# Edits to a minibinder against Hamiltosporidium PSF3

The target is DNA replication complex GINS protein PSF3 from Hamiltosporidium.

Target sequence: MEFYDLNLILAEETKVTVKFNHDVDFFGFYFAENLSYIPKNHSVKVPFFMVDFLLENEHCILVDDFVEENTKNNLMAKPSLVNLSENYFNFYYFGIIISKYLNIKDFLFEVFCERTSDFCNELFTDKLTDDNYLLMDINEKRIMFFSAFILEKYRRFLRL

Starting binder sequence: SSYERRRARERREIIPQLKEVVEKLEATDKAEALSNFIQFVKLGIPFLKAGDEDSDELIDVAMIVVSLIQALQ

Predicted starting complex, target first:
């Protein structure tokens, strides 16, 4: 089921910066078409799916952090107030796929729990607004839109 | 018709459970909010199907919610 999820597929196309642990001869051509050779420790920015196997087998390492340091600090302090829509469009799926290589799964879970609980509380107290949706990543938007639709249909059913 | 009776029976079984979880979510008890919300989403699918609000798009969203929670645990 998750294999065919469009958002998971889009997350695997996210570009990541990696450094190779070895000089790369023929494979340099494969990753960077205008380079036939990639020296050890040279950084390249490539879609995640192209380097997943190499990261798994420790032939390269991730250079970039999962989130910018300031954003990370804000997510740890006041997770529900952080705007994920601009720079972290697919925050949770990208976080899930790179959690194989970064120790961030507890961080992701805590952020998801706090934000979802707060947005949920806003929904069921009729306080969820467009301003709240502007803070959400694509997955949160879809979840909350679906939930709002269910709630509307349920309340309408009761009035009949 | 037997189809309409089955749909009505399915909805009658879902409504009490959905009512209970909505009342808990409306009470703003943050301690159980996520678990109650997950149950709300899970009950919402058969509720919509019983009301002929059948959409592949709605099923896809529900699967995303369940899959995301499973992957993060």
């Amino acid at each position: 089921m998750e294999f065919y999820d469009l958002n998971l597929i889009l997350a695997e196309e996210t570009k990541v910066t990696v450094k190779f642990n070895h000089d790369v001869d023929f494979f340099g051509f494969y990753f960077a078409e205008n380079l036939s050779y990639i020296p050890k420790n040279h950084s390249v920015k490539v879609p995640f799916f192209m380097v997943d196997f190499l990261l798994e087998n420790e032939h390269c390492i991730l250079v970039d952090d999962f989130v910018e340091e300031n954003t990370k600090n804000n997510l740890m302090a006041k997770p529900s107030l952080v705007n994920l829509s601009e720079n972290y469009f697919n925050f949770y799926y990208f976080g899930i796929i790179i959690s194989k290589y970064l120790n961030i799964k507890d961080f992701l879970f805590e952020v998801f729990c706090e934000r979802t609980s707060d947005f949920c509380n806003e929904l069921f107290t009729d306080k969820l607004t467009d301003d709240n949706y502007l803070l959400m990543d694509i997955n949160e938007k879809r979840i909350m839109f679906f939930s709002a639709f269910i709630l509307e249909k349920y309340r309408r059913f009761l009035r009949l | 018709s037997s189809y309409e009776r089955r749909r009505a029976r399915e909805r009658r079984e879902i409504i009490p459970q959905l009512k209970e979880v909505v009342e808990k979510l409306e009470a703003t008890d943050k301690a159980e909010a996520l678990s109650n919300f997950i149950q709300f989403v899970k009950l919402g699918i058969p509720f919509l199907k019983a009301g002929d609000e059948d959409s592949d798009e709605l099923i896809d969203v529900a699967m995303i919610v369940v899959s995301l929670i499973q992957a993060l645990q």

All structures and changes in binding described here are computed, and none has been measured.

## Trial 1: L25K and Q73V

Binder L25, in helix 1, packs against target F124, and the C-terminal Q73 lies against target F109. If the binder takes on L25K and Q73V, its engagement with the target will likely be impaired. Neither new residue keeps a steady contact, and binder E26 loses its salt bridge to target R155. Charged lysine is probably a poor partner for a phenylalanine, though the shorter valine may share responsibility. Both edits are dropped.

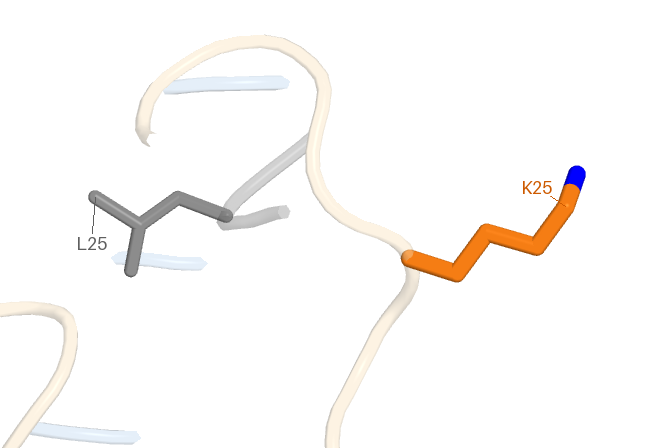
L25K, with the old binder laid onto the new pose, the old side chain gray and the new one orange; target residues, blue in these close-ups, are too distant to be drawn. Dashes in these pictures mark polar contacts in a single prediction; the description keeps to bonds found in a majority of the models.

## Trial 2: K30R and F40W

In binder helix 2, K30 forms salt bridges with target E114 and D118, while F40 sits among target F124, S147, I150 and L151. When K30R and F40W are introduced, predicted binding declines. Both new residues keep the same partners, so the contacts offer little explanation, although the larger indole may crowd its site. The starting binder remains the best design so far.

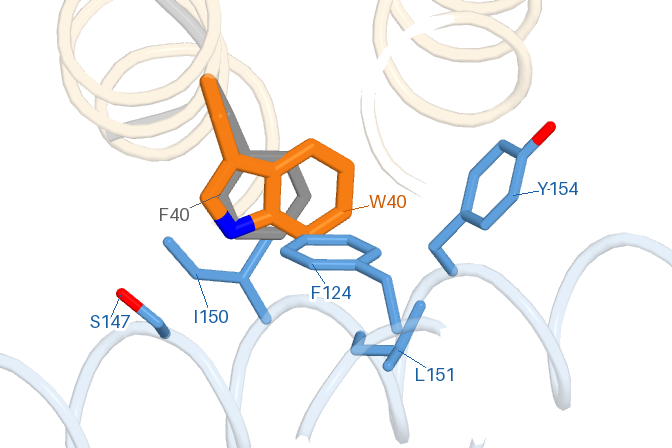
F40W among target F124, S147, I150, L151 and Y154.

## Trial 3: A62P and L72Y

In binder helix 3, A62 has no steady target contact, and L72 packs against target L108, F109 and F112. Following A62P and L72Y, the binder is expected to bind about as tightly as before. P62 stays clear of the target. Y72 gives up F112 but reaches target I96 and K105 and hydrogen-bonds to the backbone of Y92, plausibly an even exchange. Neither edit is kept.

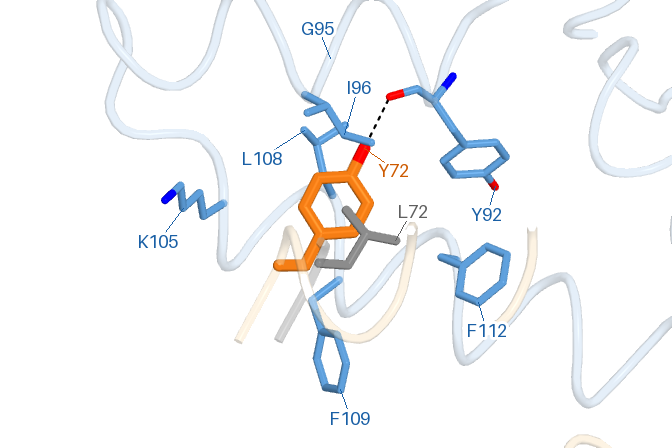
L72Y beside target Y92, I96, K105, L108, F109 and F112.

## Trial 4: L34D and L48Q

Both leucines belong to binder helix 2: L34 touches target C113 and T116, and L48 touches F146, F149, I150 and K153. With L34D and L48Q, engagement will likely be severely impaired. The variant cannot be placed reliably on the target, so its contacts are unknown. Burying a charge and an amide against largely nonpolar surfaces is probably costly, and the pair is discarded.

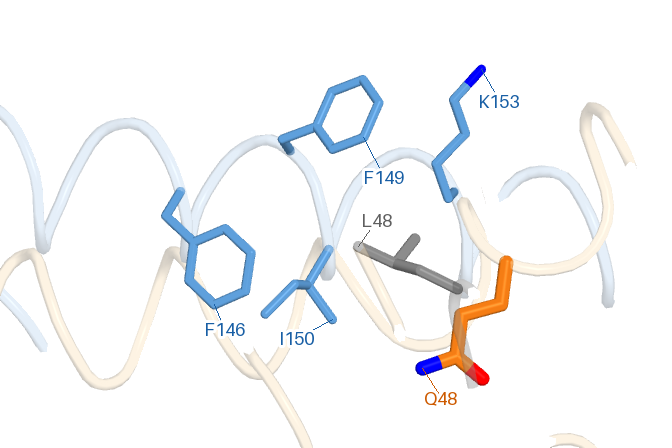
L48Q, with the variant laid onto the earlier design's pose, near target F146, F149, I150 and K153.

## Trial 5: L18I and L48D

Binder L18, in helix 1, rests on target Y154, and L48 covers the patch around target F146 and I150. When L18I and L48D are introduced, predicted binding falls sharply. The binder shifts, neither new residue holds a contact, and helix 1 loses touch with target F157. As in trial 4, a polar residue at 48 seems ill-suited to this patch, though neither trial isolates it. The edits are dropped.

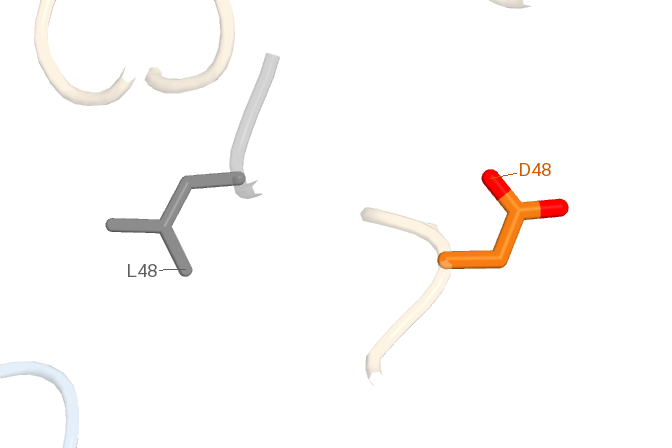
L48D, with the old binder laid onto the new pose and no target residue near enough to draw.

## Trial 6: R11Q and A62R

Binder R11, in helix 1, lies against target F157, whereas A62 has no steady partner. Following R11Q and A62R, predicted binding matches that of the best design so far. Q11 still touches F157, and R62 makes no lasting contact. The packing at 11 apparently needs no charge, and position 62 appears permissive in this pose. The starting binder is retained.

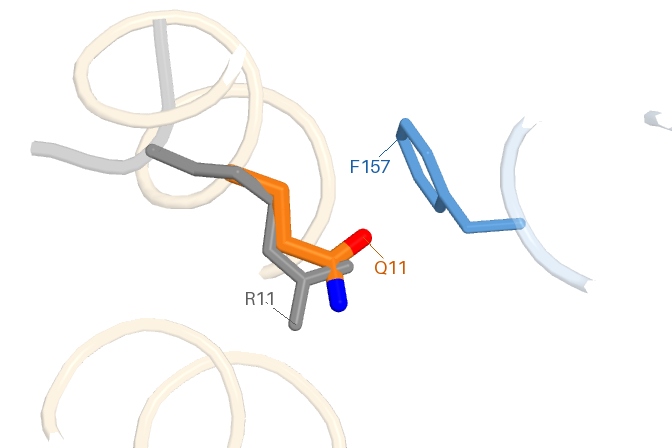
R11Q next to target F157.

## Trial 7: L25W and F47W

Binder L25 contacts target F124, and F47, in helix 2, contacts target K153, Y154 and F157. If the binder takes on L25W and F47W, engagement will likely be weakened. W47 keeps its partners, and W25 adds target C120 and a hydrogen bond to N121, but binder E26 loses F124 and R155. The added bulk may disturb the fit of helix 1, and both edits are set aside.

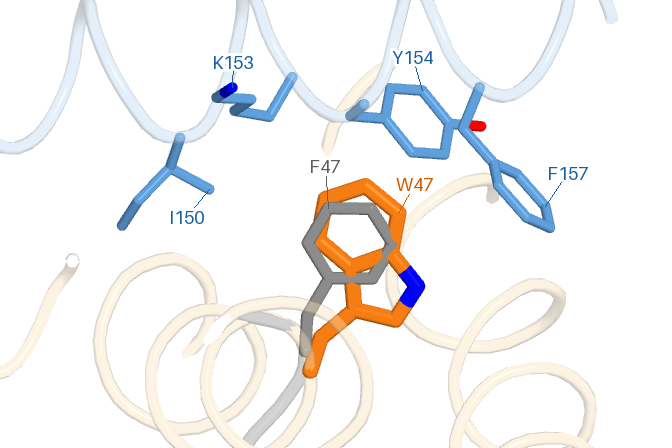
F47W beside target I150, K153, Y154 and F157.

## Trial 8: L58Q and I64P

In binder helix 3, L58 packs against target F146 and I64 against target R142. When L58Q and I64P are introduced, predicted binding improves. Q58 spans F146 and F149, while P64 meets target F3 and makes a backbone hydrogen bond to Y93. Binder L34 also gains target F109 and F112. Proline often bends a helix and may reseat this one favorably, although the edits are not tested separately. This variant becomes the best design so far.

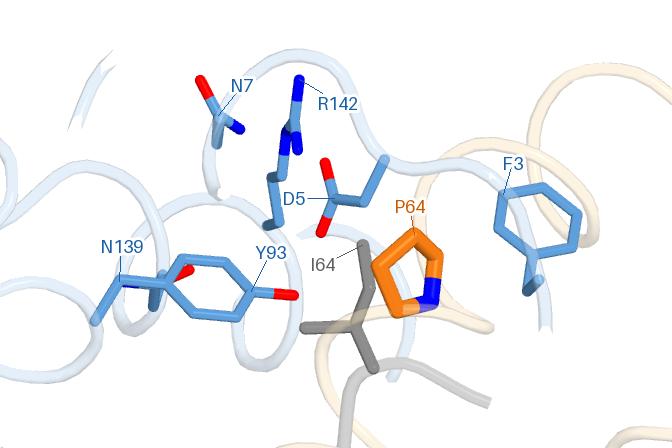
I64P near target F3, Y93, N139 and R142.

## Trial 9: F40V and Q58A

Binder F40 occupies the site bordered by target F124 and L151, and Q58 lies across target F146 and F149. Following F40V and Q58A, the binder is expected to bind far less tightly. No dependable pose emerges. Both edits shorten interface side chains and probably leave nonpolar surface uncovered, so the trial 8 design stays.

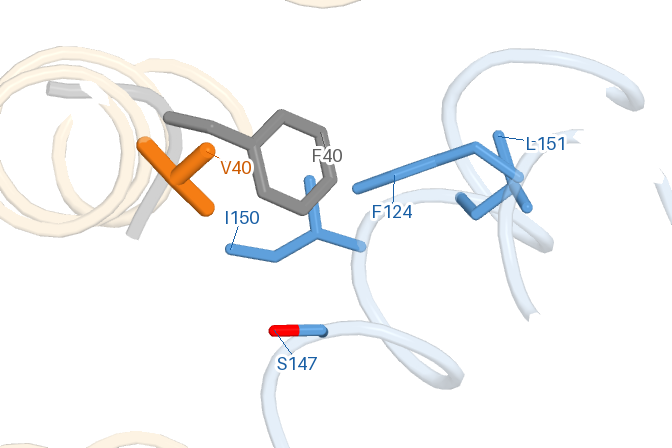
F40V with target F124, S147, I150 and L151.

## Trial 10: L18W and V61Q

Binder L18 touches target Y154, and V61, in helix 3, now touches target R142. With L18W and V61Q, engagement will likely be greatly impaired. W18 adds target I150, but Q61 only grazes R142, and binder E26 and T28 lose contacts. A large ring may displace helix 1, or glutamine may pack less well than valine. Neither edit is carried forward.

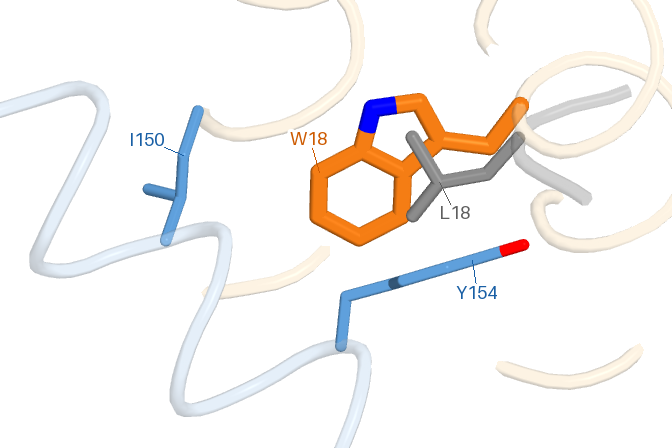
L18W against target I150 and Y154.

## Trial 11: L25I and Q58L

Binder L25 lies on target F124, and Q58 on target F146 and F149. When L25I and Q58L are introduced, predicted binding holds steady. I25 keeps F124, and L58 additionally reaches target F145. Restoring leucine has little apparent cost, which hints that P64 matters more than Q58 in trial 8. The best design so far is unchanged.

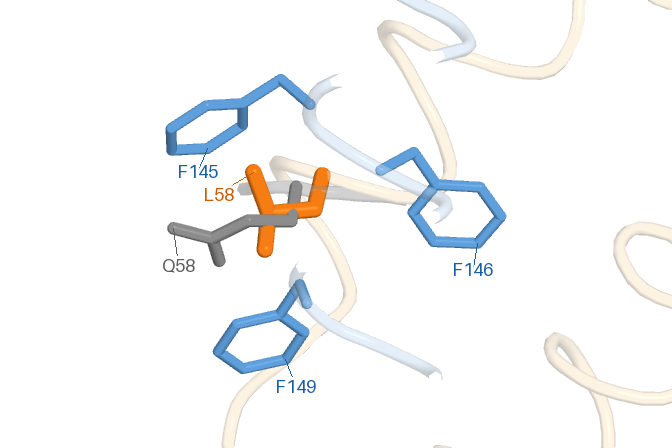
Q58L beside target F145, F146 and F149.

## Trial 12: K19M and F40L

Binder K19, in helix 1, only brushes target Y154, while F40 contacts target F124, S147, I150 and L151. Following K19M and F40L, predicted binding is much weaker. M19 packs against Y154, but L40 no longer reaches F124 or L151. Together with trials 2 and 9, this suggests a site sized for phenylalanine, though each includes a second edit. The pair is dropped.

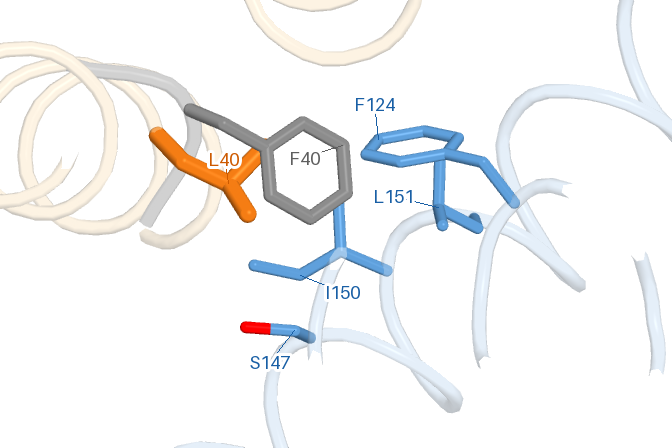
F40L among target F124, S147, I150 and L151.

## Trial 13: V41A and V65I

Binder V41, in helix 2, contacts target I143 and F146, and V65, in helix 3, contacts target N139, R142 and I143. If the binder takes on V41A and V65I, engagement will likely be reduced. A41 scarcely reaches F146, and I65 trades N139 for F146. Binder L48 and I59 also lose F146, so poorer coverage of that ring may be responsible. Both valines stay.

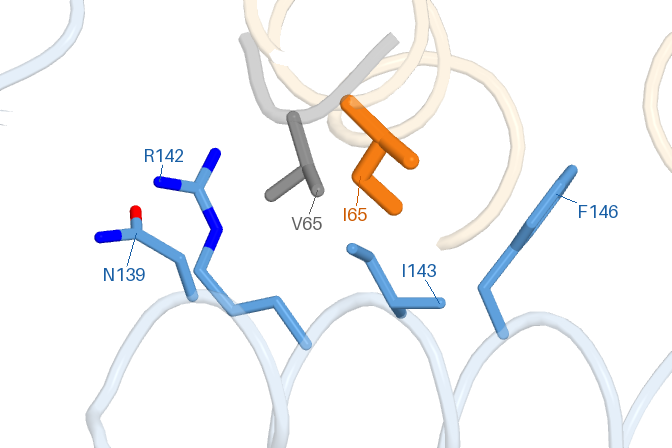
V65I near target N139, R142, I143 and F146.

## Trial 14: G44S and Q58N

Binder G44, in helix 2, is in marginal contact with target I150, and Q58 packs against target F146 and F149. When G44S and Q58N are introduced, predicted binding declines. S44 meets F146 and I150, while the shorter N58 keeps only F149. A hydroxyl against nonpolar side chains may be unfavorable, as may the reduced reach at 58. Neither edit is adopted.

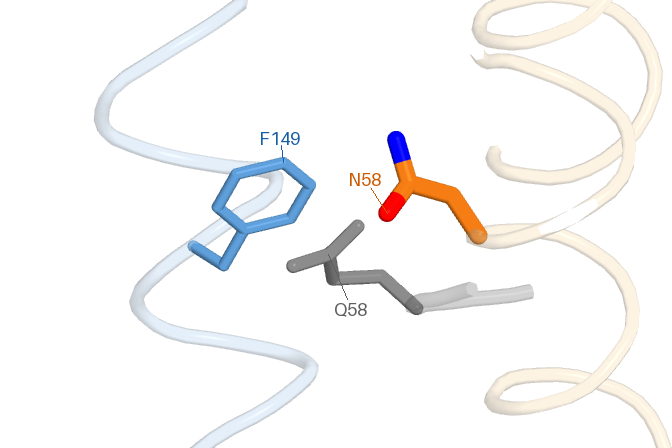
Q58N, with the old binder laid onto the new pose, beside target F149.

## Trial 15: A33H and V41L

In binder helix 2, A33 just grazes target S117, and V41 contacts target I143 and F146. Following A33H and V41L, the binder is expected to bind more tightly. H33 packs against and hydrogen-bonds with target E114 and S117, the latter through a backbone bond, while L41 keeps F146. The pose shifts: helix 1 leaves target F157 for M1, and binder K30 pairs with target E110. Histidine plausibly suits this polar patch, but L41 may also contribute. This variant becomes the best design so far.

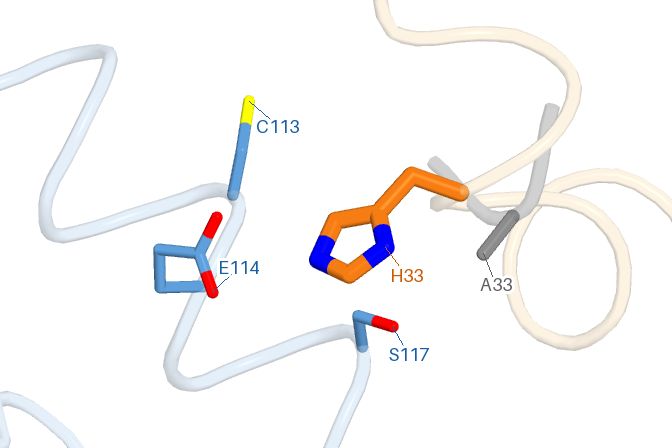
A33H beside target C113, E114 and S117.

## Trial 16: Q58Y and A71Y

In binder helix 3, Q58 now contacts target F145, F146 and F149, while A71 touches target I96 and makes a backbone hydrogen bond to K105. With Q58Y and A71Y, engagement will likely be severely impaired. Y58 exchanges F145 for I150, Y71 loses the K105 bond, and binder D54 loses F149. The rings may be too bulky for helix 3 to sit closely. Both edits are dropped.

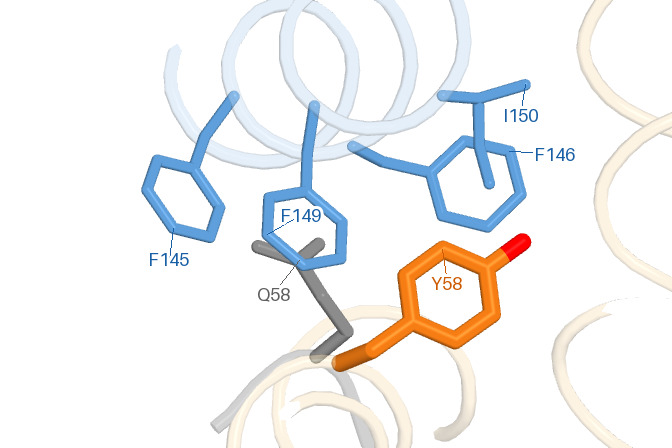
Q58Y among target F145, F146, F149 and I150.

## Final design

The overall best is the trial 15 design, carrying A33H, V41L, L58Q and I64P. It has a confidently modelled interface and is predicted to bind far better than the starting binder.

Final binder sequence: SSYERRRARERREIIPQLKEVVEKLEATDKAEHLSNFIQFLKLGIPFLKAGDEDSDEQIDVAMPVVSLIQALQ

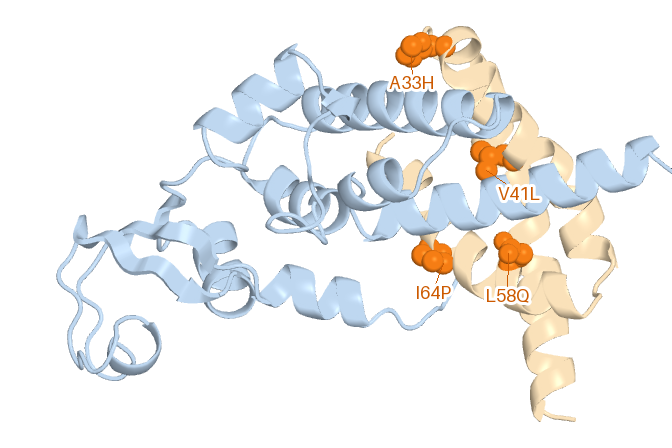
The final complex, with the target pale blue, the binder pale orange and side chains that differ from the start as orange spheres.

## What the target wants from a binder

The predictions favor a largely nonpolar interface carried by binder helices 2 and 3, although paired edits make each positional preference an inference. In helix 2, they favor phenylalanine at 40 against target F124 and L151, and leucines at 34, 41 and 48, the last two on target F146. Binder F37 and F47 add aromatic packing, while K30 and H33 suit the polar patch of target E110, E114 and S117.

In helix 3, the predictions favor glutamine or leucine at 58, proline at 64 beside target F3, and a small residue at 71. Binder V65, L68 and L72 cover target I143, F112 and L108. They disfavor polar replacements at 34 and 48, resizing F40, shortening 41 or 58, and adding large rings at 18, 25, 58 or 71, even where a ring makes new contacts.